User: The target is a DUF1508 domain-containing protein from Enterobacteriaceae. Where does my 85-residue minibinder sit on it?

Target: MCINFVISNTSHTSWTWRIVNENGETIATSSQTFETRYYCIDDAEKFQQSIPNAGFYDFAGIPIDEMNLSNGRTHKGKKPIKIA

Starting binder: SEEELIRFLEAIAREMMKFHDRFQIFVPVSTKSERERRRLYRRLRRIFRRLARRFGFSVESGIERRGGKVRLVFEFRRRPPGAPQ

Advisor: The binder's first helix lies against a hydrophobic patch including target Trp17, Phe47 and Ile51, while its first strand pairs with the target backbone from Ile27 to Ser31. All structures and binding outcomes here are computed predictions, not measurements.

User: Does the Phe19→Arg variant bind better or worse than the start?

Advisor: Neither; predicted binding is about the same. Arginine keeps this helix position's packing against target Lys46 and Phe47 and adds a salt bridge to Asp43, without evident benefit. The start remains the current lead, which only a better variant replaces.

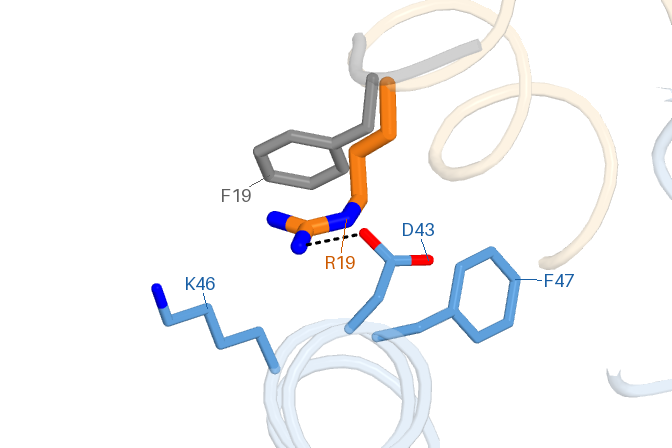
Phe19→Arg beside target Asp43, Lys46 and Phe47, with the old side chain gray, the new orange and target residues blue. Each close-up shows one of several predicted models, with close polar atoms joined by dashes; the text counts only contacts that most of the models share.

User: Is Ile12→Trp with His20→Val bad news for binding?

Advisor: Yes, very bad in the prediction, which yields no reliable pose. Ile12 touches target Ile51, and His20, in a loop, hydrogen-bonds to target Ser30, Gln32 and Asp43. Tryptophan may crowd the interface, or valine may leave a gap.

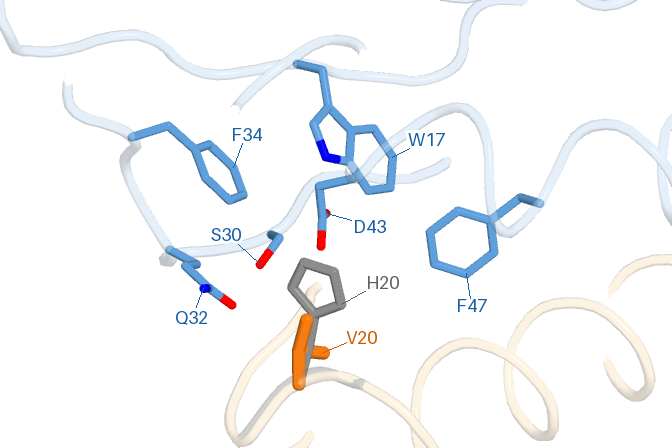
His20→Val overlaid on the earlier pose, near target Trp17, Ser30, Gln32 and Asp43.

User: Does Phe19→Arg with His20→Phe help or hurt?

Advisor: It helps predicted binding. Phe20 gives up histidine's hydrogen bonds but still packs against target Trp17 and Phe47, while Arg19 hydrogen-bonds to target Ser50 and the Lys46 backbone. Since Arg19 alone is neutral, the more hydrophobic ring probably matters, perhaps jointly with arginine. Both substitutions carry forward.

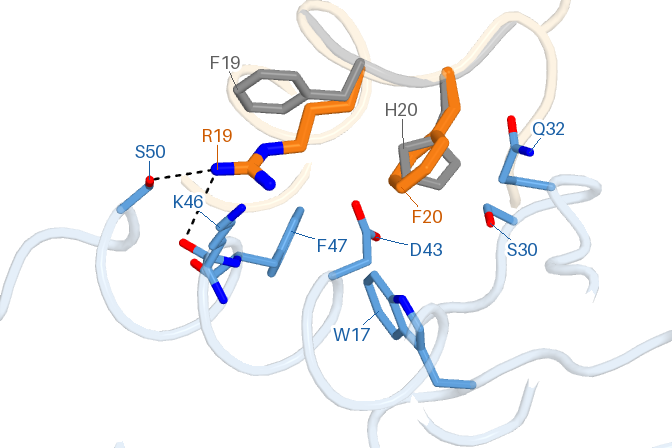
His20→Phe and Phe19→Arg near target Trp17, Phe47 and Ser50, with the old binder overlaid on the new pose.

User: Does Glu15→Gln with Arg19→Met make the binder stickier?

Advisor: No, it is modeled as less sticky. Both helix positions still touch target Phe47, but their hydrogen bonds to Ser50 and the Lys46 backbone disappear, which plausibly explains the drop.

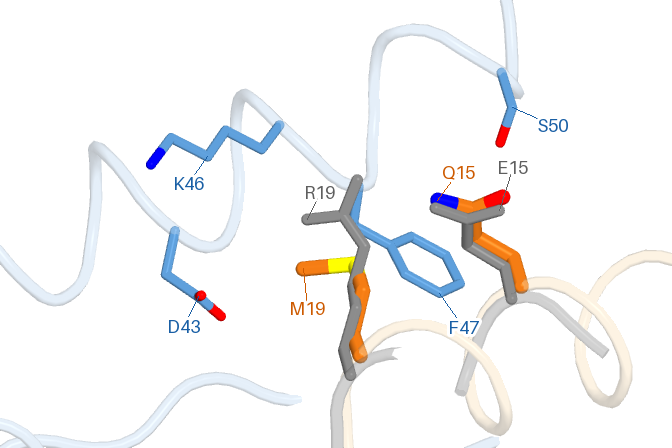
Arg19→Met and Glu15→Gln beside target Lys46, Phe47 and Ser50.

User: Is Met16→Arg tighter or looser than the current lead?

Advisor: Far looser by prediction, with no dependable placement. Met16 reaches from the helix to target Trp17, Ala28 and Phe47, a hydrophobic pocket where burying a charge is probably costly.

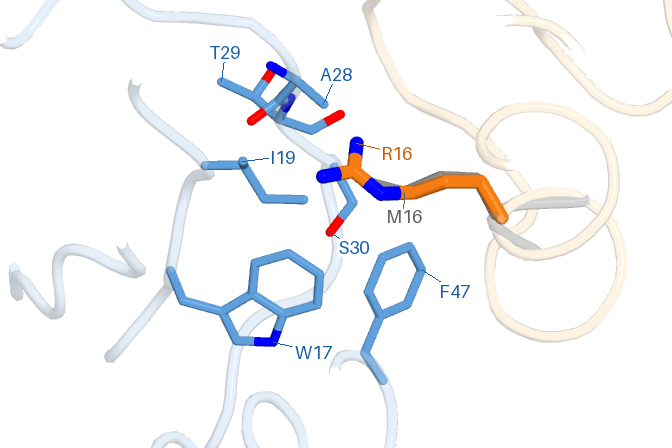
Met16→Arg overlaid on the earlier pose, near target Trp17, Ala28 and Phe47.

User: I'm considering ordering Leu5→Asp. Does it bind better or worse?

Advisor: Better; predicted binding improves. Leu5, early in the helix, has no steady target contact, whereas Asp5 and nearby Leu9 both meet target Met1. A carboxylate may suit the target's amino terminus. This becomes the current lead.

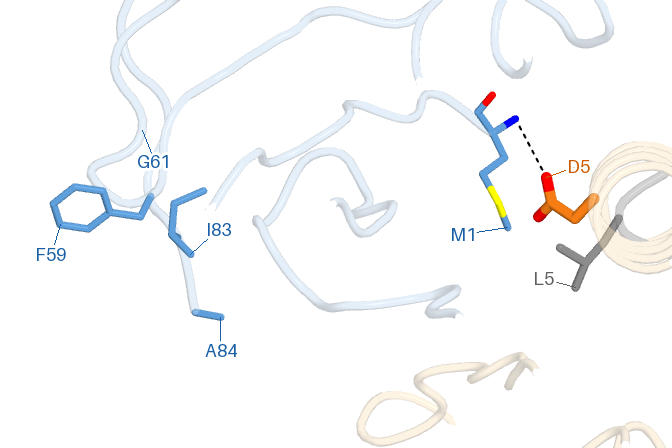
Leu5→Asp with target Met1, Phe59 and Ile83.

User: Is Asp5→Leu with Glu15→Gln bad news?

Advisor: Yes, computed binding drops. Leu5 only grazes target Met1, and binder Leu9 loses it, while Gln15 keeps the hydrogen bond to target Ser50. Undoing the previous gain is the likelier cause.

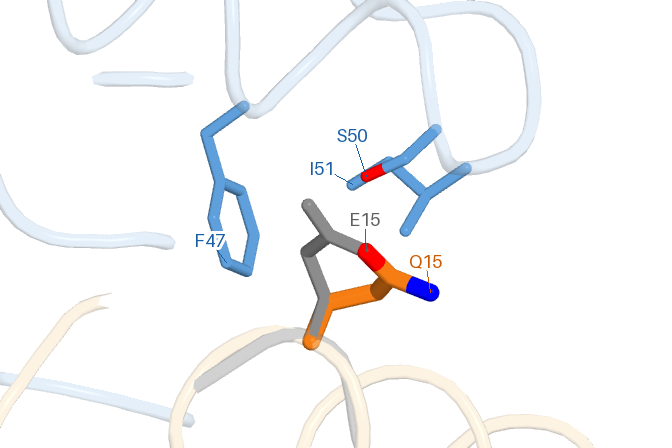
Glu15→Gln beside target Phe47, Ser50 and Ile51.

User: Does Phe20→Lys with Phe26→Ile help or hurt?

Advisor: It hurts badly in the model, leaving the pose uncertain. The binder loses one ring against target Trp17 and Phe47 and another, on its strand, against target Thr26 and Ile27. Either loss could be responsible.

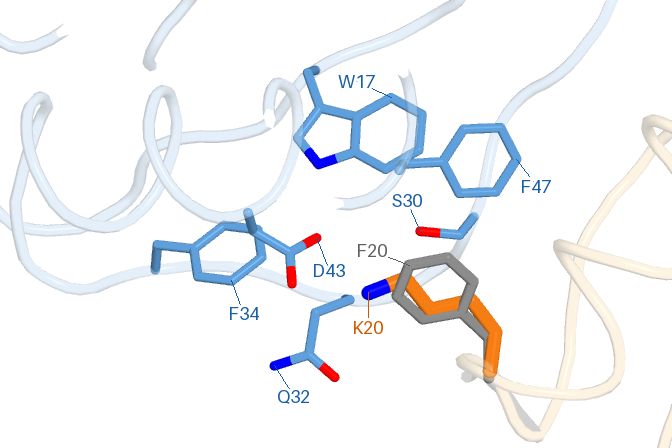
Phe20→Lys overlaid on the earlier pose, near target Trp17, Gln32 and Phe47.

User: Does Phe8→Leu with Phe23→Leu make it stickier?

Advisor: Yes, it is predicted to be stickier. On the helix, Leu8 keeps target Pro52 but releases Met1 and Ile3; on the strand, Leu23 eases off target Ser30. Binder Ile12, Met16 and Ile25 gain contacts with target Ile19, Thr29 and Ala28, respectively, so smaller side chains may let their neighbors settle closer. Both substitutions join the current lead.

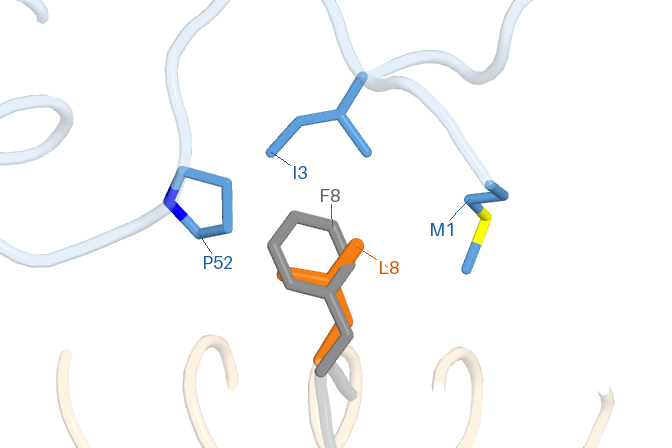
Phe8→Leu beside target Met1, Ile3 and Pro52.

User: Is Met16→Leu with Arg19→Ala tighter or looser?

Advisor: Much looser, the prediction says, and no convincing complex emerges. Branched leucine may fit poorly between target Trp17 and Phe47, and alanine cannot make arginine's hydrogen bonds to target Lys46 and Ser50. Their effects cannot be separated.

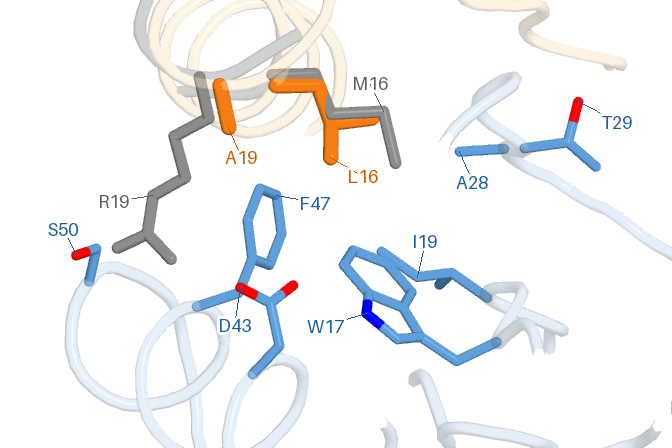
Met16→Leu and Arg19→Ala overlaid on the earlier pose, near target Trp17, Phe47 and Ser50.

User: Would Phe20→Lys with Arg22→Gly bind better or worse?

Advisor: Neither; expected binding is about the same, so the current lead stays. Lys20 trades packing on target Trp17 for a Gln32 hydrogen bond and an Asp43 salt bridge. Gly22 preserves the strand's backbone bond to target Ser31. This casts suspicion on Phe26→Ile in the earlier Lys20 variant, although the backgrounds differ.

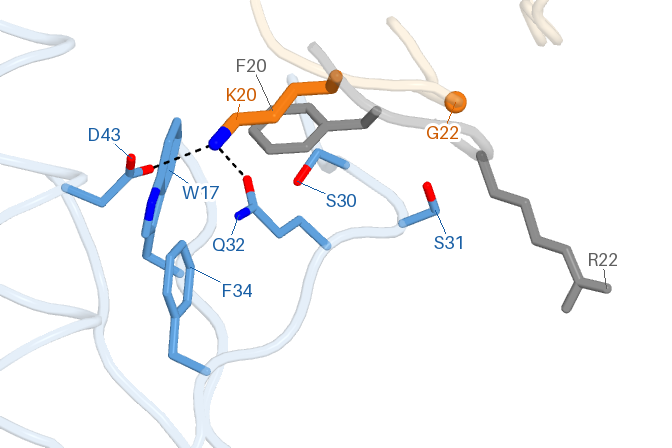
Phe20→Lys and Arg22→Gly beside target Trp17, Ser31, Gln32 and Asp43.

User: Is Glu15→Ile with Ile25→Glu bad news?

Advisor: Yes, predicted binding falls sharply. Ile15 reaches target Ile51 but forfeits the Ser50 hydrogen bond. On the strand, Glu25 only brushes target Ala28, where isoleucine packs, and its charge probably suits that nonpolar spot poorly.

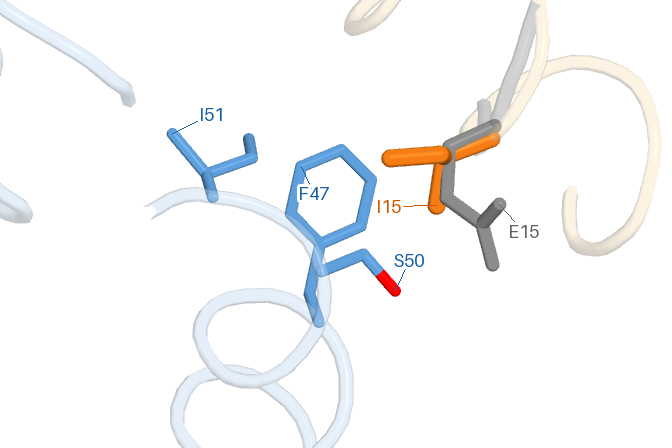
Glu15→Ile beside target Phe47, Ser50 and Ile51.

User: Does Met16→Val help or hurt?

Advisor: It hurts greatly in the prediction, with no trustworthy pose. Valine is hydrophobic, but probably too short to span target Trp17, Ala28, Thr29 and Phe47 as methionine does.

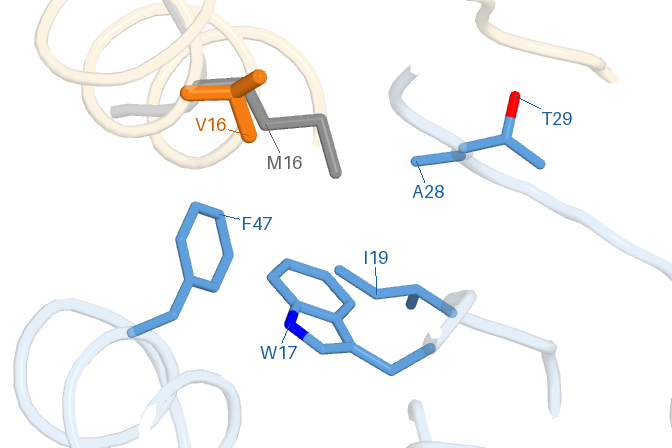
Met16→Val overlaid on the earlier pose, near target Trp17, Thr29 and Phe47.

User: Does Ile25→Leu make it stickier?

Advisor: No, less sticky as modeled. Leucine scarcely reaches target Ala28, binder Met16 loses target Trp17 and Thr29, and binder Arg22 loses its backbone bond to target Ser31. The altered branching seems to shift the interface, despite new bonds from Arg19 to target Asp43.

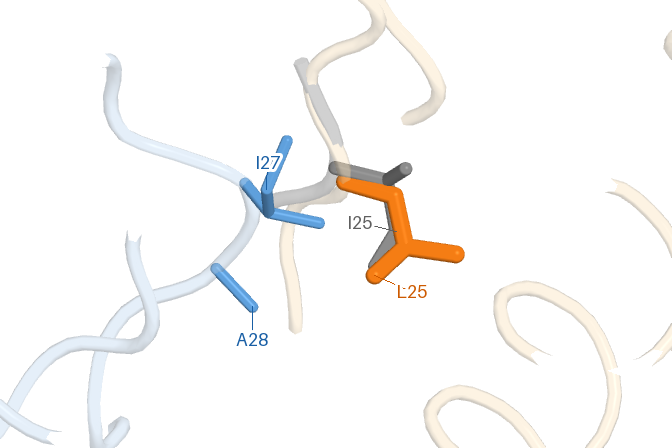
Ile25→Leu beside target Ile27 and Ala28.

User: Is Ile12→Gly tighter or looser?

Advisor: It is predicted to be far looser, without a settled placement. Glycine removes the side chain lying against target Ile19, Phe47 and Ile51, probably leaving a cavity and weakening the helix.

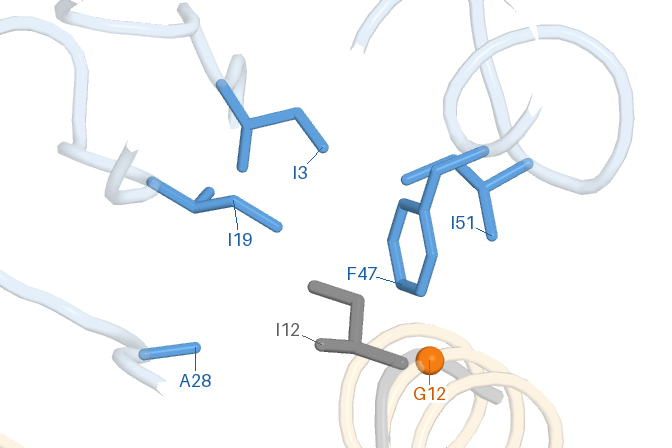
Ile12→Gly overlaid on the earlier pose, near target Ile19, Phe47 and Ile51.

User: If I order Glu15→Asp, should I expect better or worse binding?

Advisor: Far worse; the model cannot place it reliably. Aspartate keeps the charge but is one carbon shorter, so it may miss target Phe47 and Ser50. It also favors helices less.

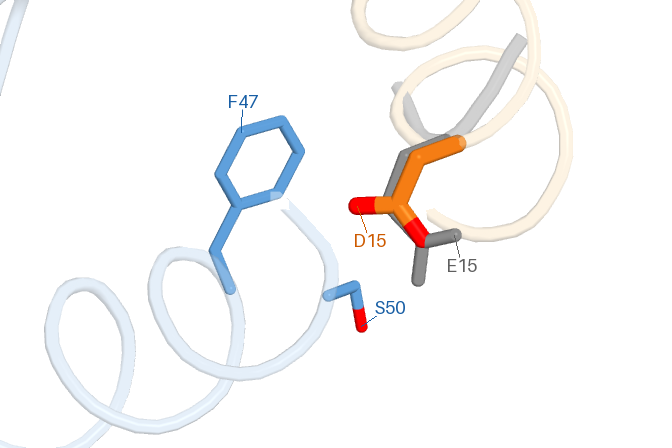
Glu15→Asp overlaid on the earlier pose, near target Phe47 and Ser50.

User: Is Leu9→Tyr with Met16→Gln bad news?

Advisor: Yes, predicted binding weakens. Tyr9 adds contact with target Ile27, and Gln16 hydrogen-bonds to the target's Thr29 backbone but loses Trp17 and Ala28. Strand pairing with target Thr29 and Ser31 also goes, and the gains apparently fail to compensate.

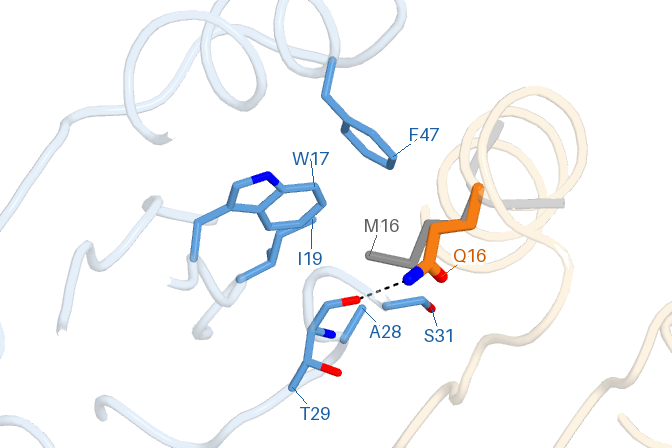
Met16→Gln beside target Trp17, Ala28, Thr29 and Phe47.

User: Does Leu8→Val with Leu23→Phe help or hurt?

Advisor: It hurts computed binding. Val8 touches target Met1 instead of Pro52, Phe23 makes little contact, and binder Arg22 loses its backbone bond to target Ser31. Either substitution could be unseating the strand.

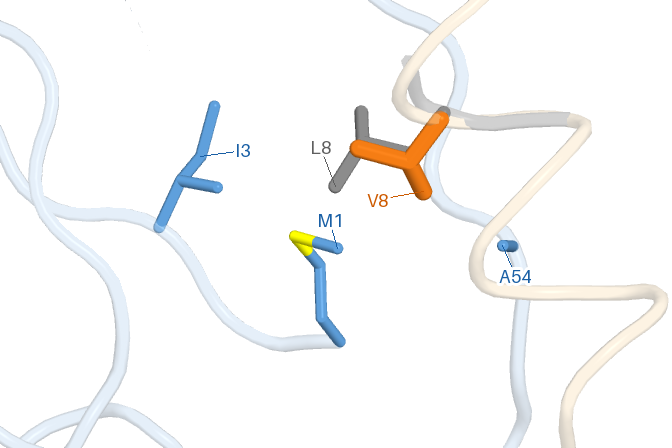
Leu8→Val near target Met1, Ile3 and Ala54, with the old binder overlaid on the new pose.

User: Does Met16→Phe make it stickier?

Advisor: No, far less sticky by prediction. The ring keeps methionine's partners and adds target Ser30, but binder Arg22 and Ile25 lose target Ser31 and Ala28. Its bulk may pry the strand away.

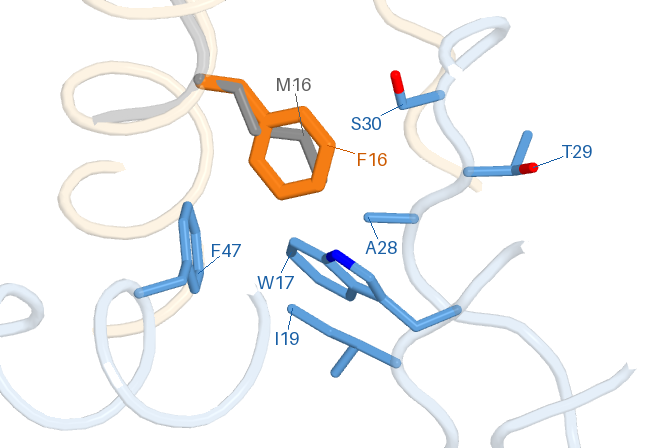
Met16→Phe near target Trp17, Ala28, Ser30 and Phe47, with the old binder overlaid on the new pose.

User: Which design is best overall?

Advisor: The one carrying Leu5→Asp, Phe8→Leu, Phe19→Arg, His20→Phe and Phe23→Leu. It is predicted to bind far better than the start, with a confidently modeled interface.

Its sequence: SEEEDIRLLEAIAREMMKRFDRLQIFVPVSTKSERERRRLYRRLRRIFRRLARRFGFSVESGIERRGGKVRLVFEFRRRPPGAPQ

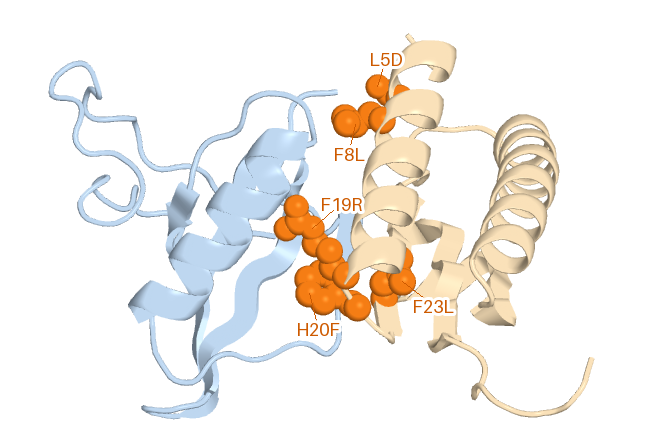
The final complex, with the target pale blue, the binder pale orange and side chains that differ from the start as orange spheres.

User: What does this target want from a binder?

Advisor: The predictions favor a closely fitted hydrophobic center, with binder Ile12 against target Ile19, Phe47 and Ile51, and flexible, unbranched Met16 between target Trp17 and Phe47. Beside it, they favor long polar side chains, Glu15 and Arg19, that reach target Ser50, plus Asp5 near target Met1. Position 20 suits phenylalanine against target Trp17, though lysine is tolerated alongside Gly22.

Along the binder strand, they favor backbone pairing through positions 22, 24 and 26, with Ile25 on target Ala28 and probably a ring at 26. Leucines at 8 and 23 are favored as a pair.

They disfavor charge, branching or bulk at 16, shortening at 12 or 15, and even leucine at 25. Added contacts tend not to pay when the strand pairing loosens in exchange.